The target is a DinB family protein from Arcicella.

Target sequence: MTLEQLQYPVGKWAAKENYSSEEIQANIAEVLAYATKFKELTQNLSEEDLEKTYREGSWTIRQVIHHVADTHLWHFIRIKQALTEENPAGVFGNVNALAVLPDTQKAPIEDSLQMIESTHKRYAYVFSNIPASDYGRTYYHPFRQINVTVPQALDMTVWHSRHHYGHILIALGFSI

The starting binder, an 80-residue miniprotein: MSEKDKDYEYTMEADGESKVIVSKVKDTIYLDFHLVDPKTGKEKDFEVKLDNAKNMKEYEVYAIVKKILKKYGYELEFPH

Backbone model:
């Protein structure tokens, strides 16, 4: 695999201008499916496996799991920011700095797997109850320097789930 | 040695094997660029200091790094 394929196992995310009702429903179902996919893949991994990387110099599987748990809380809150404020700056943090904190590097993964499960279930519930008239609502993404619509934010969360699930598969030696 | 005095240190990845090590000591942010030419493998290393950066937000640091990398013909990756 090329370095780019290792960094982006499912490609880079790109915002679509419009999403069909069917695409939105499929993305809601996939966010919900990802409530347990990380746990199913990783809960019985050894400490040796959790230290594996998907490329030289990358995060370990442990770091990826904690990163997903942390950042998907922000993904969830940003949807609710867009629903309750007028194009607010989305909540973001320094994911590279978080990755070197002691908990991200060393903590057991069980609590983070539970966080992912609960967050994705709540995310799917919130999104399933958004009226279509609110799909034009946005938050500002300061890293990407774009306004992100509610359906785009959902698509980004699905992409981010597939993306890091792909990293874990690579680190475990599975084909993608 | 200097690692004992750092508030934080982390790496931002650029395209290919290039990277930027970001560190903060007190009110100064250090950007250590390690650029690798993908065709020749030749390396170029240099440092940029951001003074009075105590409260600088990560997306501001990211934007500065992105701009500098682009000047040298590299793209900053966001794989996380």

The target site combines loop residues, including Tyr8, Arg55, Trp59, Asn94, Phe143 and Arg144, with helical histidines such as His160 and His163. The binder meets it with Tyr10 and Glu13 on its first strand, Glu58, Tyr59 and Tyr62 on its helix, and its C-terminal tail.

All structures and outcomes here come from computation, not from measurement. Each design is compared with the reference, the best design so far, initially the starting binder.

If Y10F, Y62E and P79F were made together, would you predict a stronger or weaker binder?

Prediction: Weaker. In the reference, binder Tyr10 hydrogen-bonds to target Asn94, Tyr62 rests against target Phe143, and Pro79 against target Tyr8. The new design cannot be placed reliably. Losing a hydroxyl, trading a ring for a charge or enlarging the tail could each be responsible.

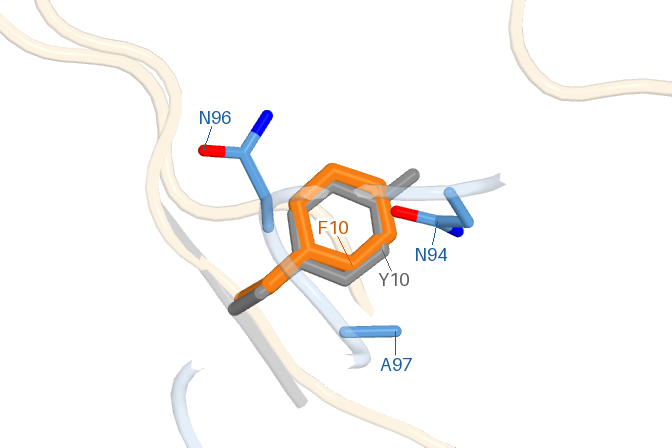
Y10F beside target Asn94, Asn96 and Ala97, with the old side chain gray, the new one orange and target residues blue. The close-ups each come from a single predicted structure, whose polar contacts are dashed; the text goes by what most predictions agree on, which may be fewer bonds.

Is E17D predicted to make this binder stickier to the target?

Prediction: No, about equally sticky. Binder Glu17, in a loop, only grazes target Leu3, and the shorter aspartate makes no lasting contact, so there seems little to lose. The reference stays.

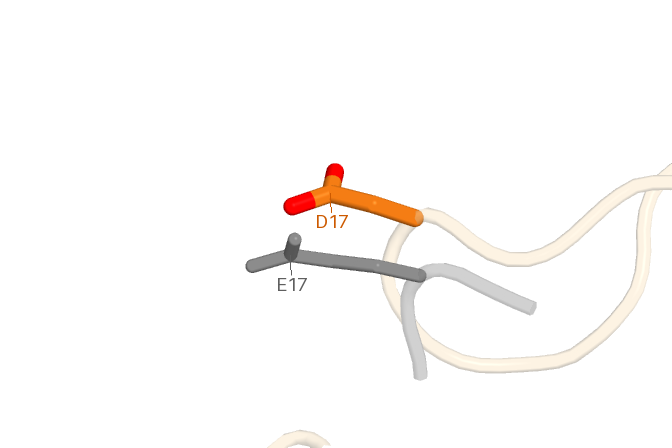
E17D, with no target residue near enough to draw.

What is the expected binding outcome of E13D?

Prediction: Probably unchanged binding. Either acid on the binder's first strand forms a salt bridge with target Arg55, which apparently tolerates the shorter reach. The replacement is not kept.

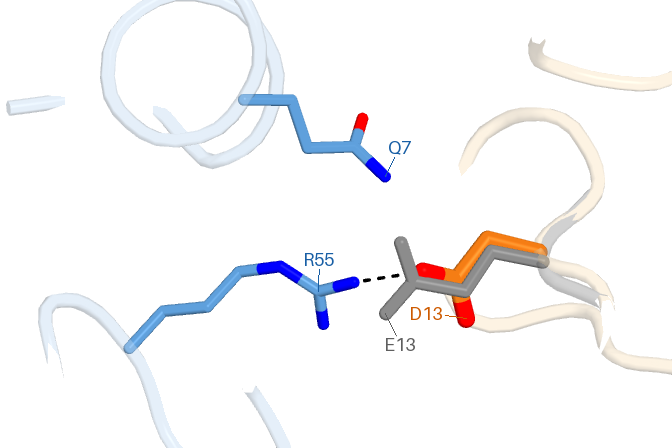
E13D with target Gln7 and Arg55.

Would Y10V, Y62W and P79F together be predicted to mature affinity?

Prediction: No, they erode it severely. Valine removes the binder ring lying against target Asn94, Asn96 and Ala97, tryptophan adds bulk where Tyr62 met target Phe143, and phenylalanine removes proline's constraint on the tail. No dependable bound arrangement emerges, and the blame cannot be divided.

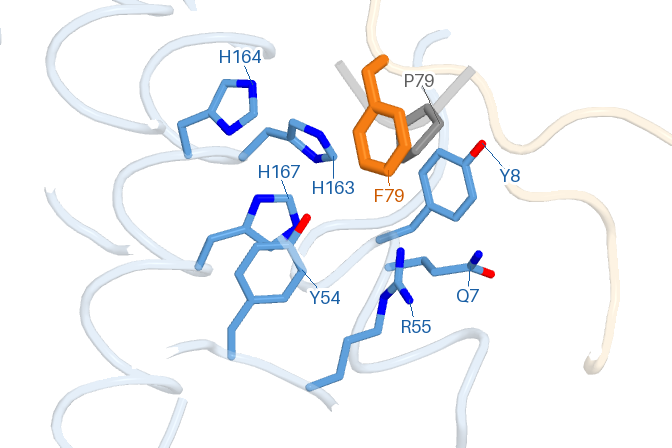
P79F laid onto the reference pose, among target Gln7, Tyr8, Tyr54, Arg55, His163, His164 and His167.

With Y59F, would you expect a stronger or weaker binder?

Prediction: Neither; comparable to before. On the binder's helix, phenylalanine sits against target Pro142 and Phe143 as tyrosine does, suggesting that the hydroxyl adds little. The reference keeps Tyr59.

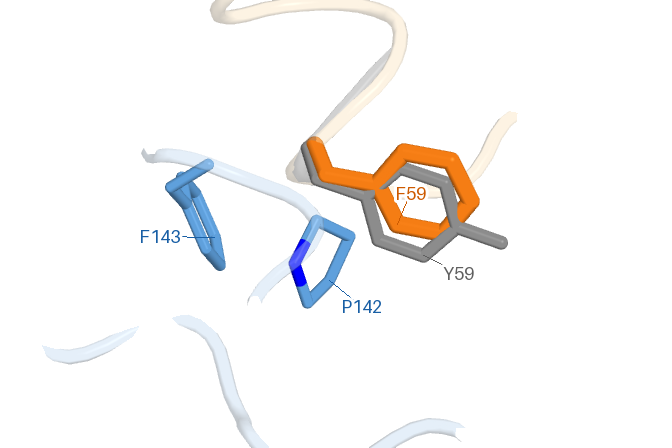
Y59F with target Pro142 and Phe143.

Does Y59I make the modelled binder stickier?

Prediction: No, about equally sticky. Isoleucine covers the same two target residues, so a nonpolar side chain without a ring seems sufficient. Binder His80 gains contact with target His67 and Val95, to no evident benefit. The starting binder remains the reference.

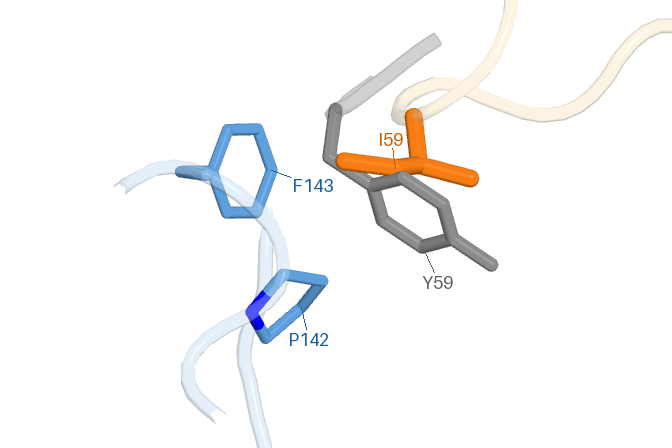
Y59I with target Pro142 and Phe143.

What binding outcome is expected from D37S, F78D and P79N together?

Prediction: Probably improved binding. In the binder's tail, Phe78 lay against target Phe143 and Arg144. Asp78 instead pairs its charge with Arg144, contacts target Tyr8 and Trp159, and hydrogen-bonds through its backbone to Tyr8 and His163. Binder Asn79 leaves proline's place against Tyr8 to meet target Trp59 and His164, bonding to target His163 and His164 by its side chain and to His67 and His160 by its backbone. Polar groups plausibly suit this arginine and these histidines. Binder position 37, on the third strand, has no stable contact before or after.

The whole binder also shifts: the backbones of its Ala14 and Gly16 gain bonds to target Gln7, and Gly16 to Arg55. Its Glu77 releases target Tyr8 and Lys12, and its His80 loses a bond to target His160. No single replacement can take the credit, and all three enter the new reference.

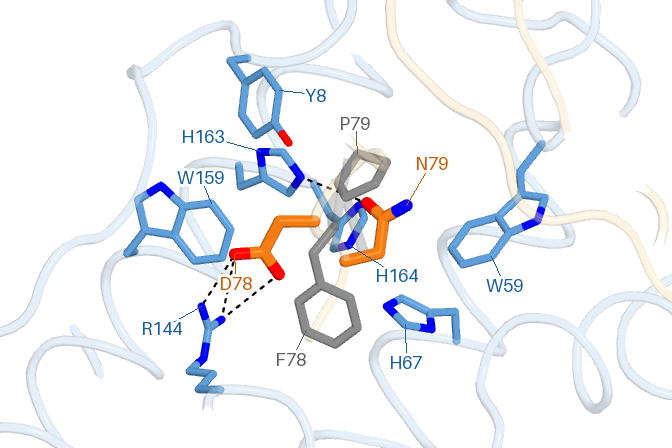
P79N and F78D with target Tyr8, Trp59, His67, Arg144, Trp159, His163 and His164.

Would E75Y be expected to mature affinity?

Prediction: No, it erodes affinity. Binder Glu75, in the tail, forms a salt bridge with target Lys12, whereas neutral tyrosine finds no steady partner. The lost charge pair is a likely cause, though hydrogen bonds from binder Glu77 to target Gln7 and binder Asn79 to target His163 also disappear.

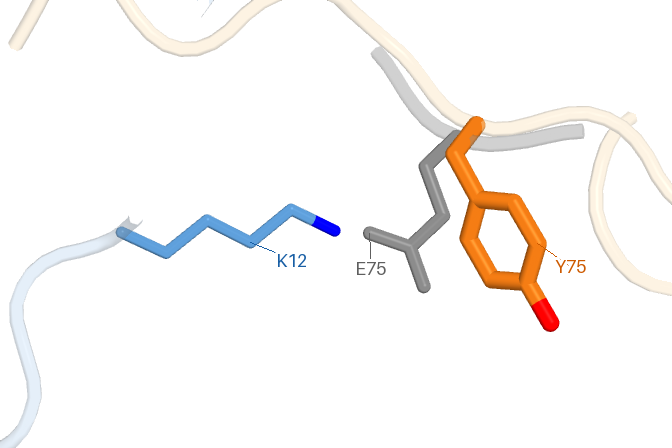
E75Y with target Lys12.

If E13N were made, would you predict stronger or weaker binding?

Prediction: Stronger. In the shifted pose, binder Glu13 only brushes target Arg55 and Gly57. Asparagine hydrogen-bonds to the backbone of Gly57, perhaps because its amide can donate a hydrogen bond, which a carboxylate cannot. E13N joins the reference.

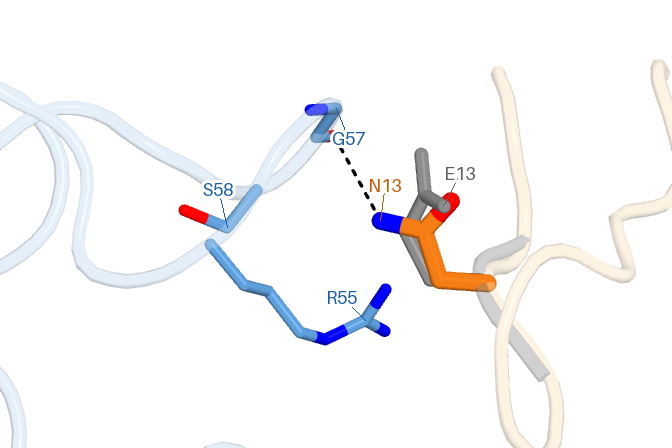
E13N with target Arg55, Gly57 and Ser58.

Are L76I, E77G and N79L together predicted to make the binder stickier?

Prediction: No, far less sticky. Binder position 76 skims target Tyr8 either way. Glycine, however, gives up Glu77's hydrogen bonds to target Gln7 and Tyr54 and its salt bridge with Arg55. Binder Leu79 abandons the histidines for target Arg144, while binder His80 moves against target Trp59 and His67. Binder Gly16, Glu75 and Asp78 also lose polar contacts. Disruption of this network probably explains the drop, though each replacement's share is unknown.

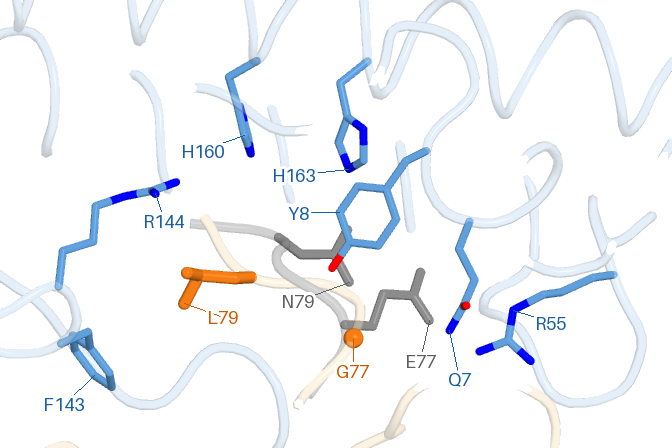
N79L and E77G with target Gln7, Tyr8, Arg55, Phe143, Arg144, His160 and His163.

What is the expected effect of N79Y on binding?

Prediction: Probably diminished binding. Tyrosine preserves binder Asn79's packing and backbone bonds and adds a hydrogen bond to target Tyr54. But the bond to target His163 goes, as does binder Glu77's bond to target Gln7. The compact amide seems to fit among the histidines better than a large ring.

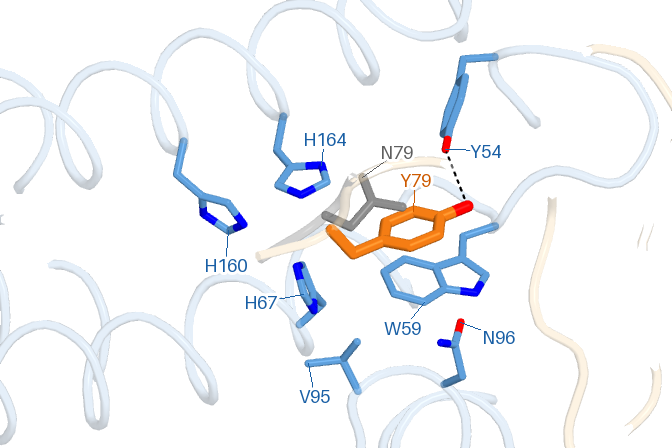
N79Y with target Tyr54, Trp59, His67, Val95, Asn96, His160 and His164.

Would E77Q count as a predicted affinity-maturing change?

Prediction: No, it erodes affinity sharply. Glutamine is glutamate's size but uncharged. It still touches target Gln7, yet the salt bridge with target Arg55 becomes a hydrogen bond, and the bonds to Gln7 and Tyr54 vanish. Binder Asn13, Asp78 and Asn79 each lose a contact too, suggesting that this charge helps anchor the wider interface.

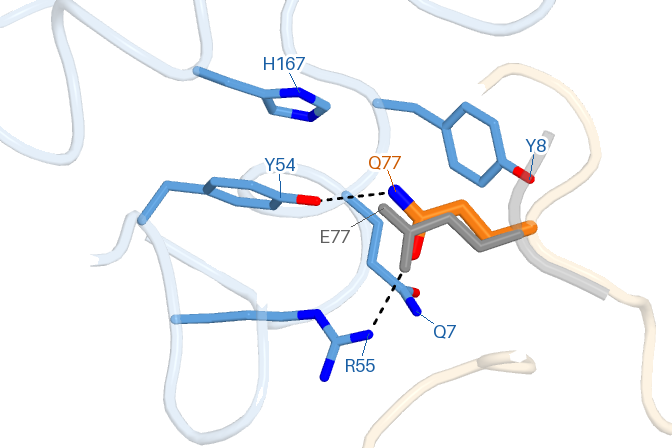
E77Q with target Gln7, Tyr8, Tyr54, Arg55 and His167.

Would you expect L76Q to give a stronger or weaker binder?

Prediction: Weaker. Binder Leu76 hardly meets target Tyr8, and Gln76 gains a backbone hydrogen bond to it, so the local contacts do not explain the result. The cost may be indirect: binder Glu77 loses its bond to target Gln7, and binder Asp78 its contact with target Trp159.

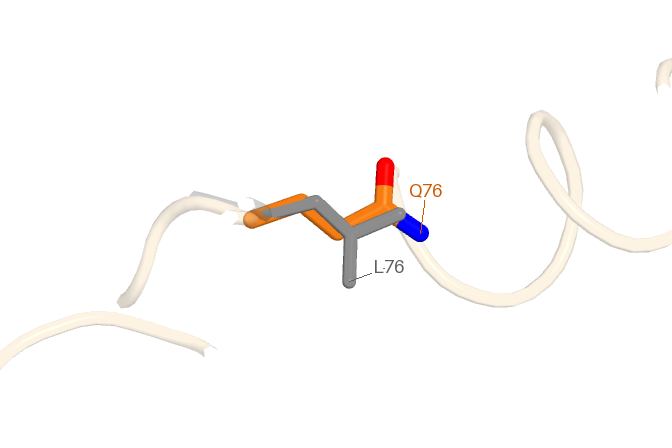
L76Q, with no target residue near enough to draw.

Does H80I make the modelled binder stickier to the target?

Prediction: Yes, stickier. At the binder's C-terminus, His80 lies against target Val95 and Phe143, with a backbone bond to target His75. Isoleucine loses that bond but keeps both neighbours and adds target Arg144; its branched hydrocarbon may better suit this largely nonpolar patch. Hydrogen bonds also appear from binder Ala14's backbone to target Arg55 and from binder Glu58 to target Asn94. H80I is carried forward.

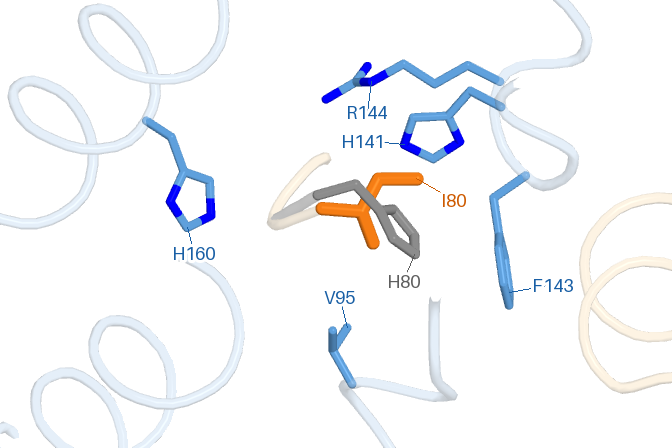
H80I with target Val95, His141, Phe143, Arg144 and His160.

What is the expected binding outcome of G16S?

Prediction: Probably unchanged binding. In this binder loop, serine keeps glycine's backbone bond to target Arg55 but not the one to Gln7. Binder Leu76 loses a backbone bond to target Tyr8, and binder Asp78 its contact with target Trp159. Why these losses cost so little is unclear. The reference keeps Gly16.

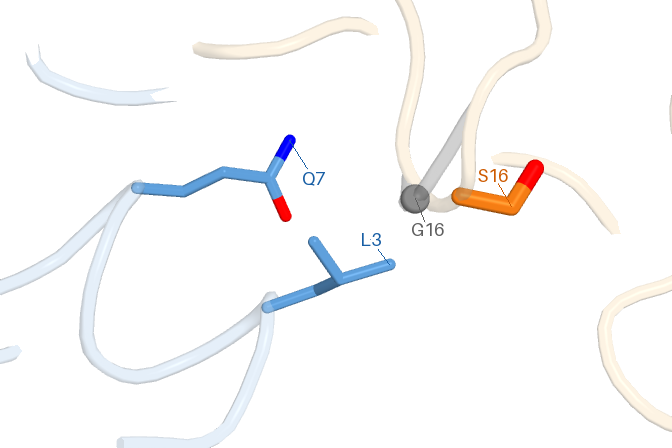
G16S with target Leu3 and Gln7.

The best design overall carries E13N, D37S, F78D, P79N and H80I. Its interface is modelled with confidence, and it is predicted to bind far better than the start.

Final sequence: MSEKDKDYEYTMNADGESKVIVSKVKDTIYLDFHLVSPKTGKEKDFEVKLDNAKNMKEYEVYAIVKKILKKYGYELEDNI

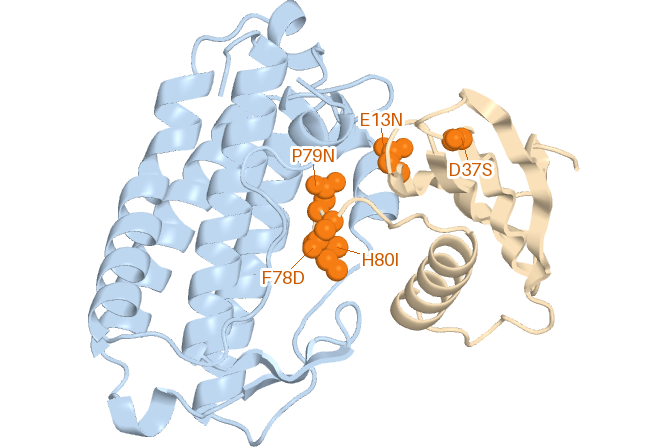
The final complex, with the target pale blue, the binder pale orange and side chains that differ from the start as orange spheres.

Against this target, the predictions favor a binder tail that is acidic and polar with a nonpolar tip. Binder Glu75, Glu77 and Asp78 pair with target Lys12, Arg55 and Arg144, respectively, and the charge at 77 appears especially important. Position 79 favors a small amide among the target's histidines, and position 80 a branched hydrophobe against target Val95 and Phe143.

Outside the tail, binder position 13 favors asparagine, which reaches the backbone of target Gly57, and position 59 accepts aromatic or aliphatic side chains. Binder Tyr10 and Tyr62 supply packing, though they are only tested in combinations. The predictions argue against neutralizing Glu75 or Glu77, placing large or hydrophobic side chains at 79, or exchanging Leu76 for glutamine despite its slight contact with the target.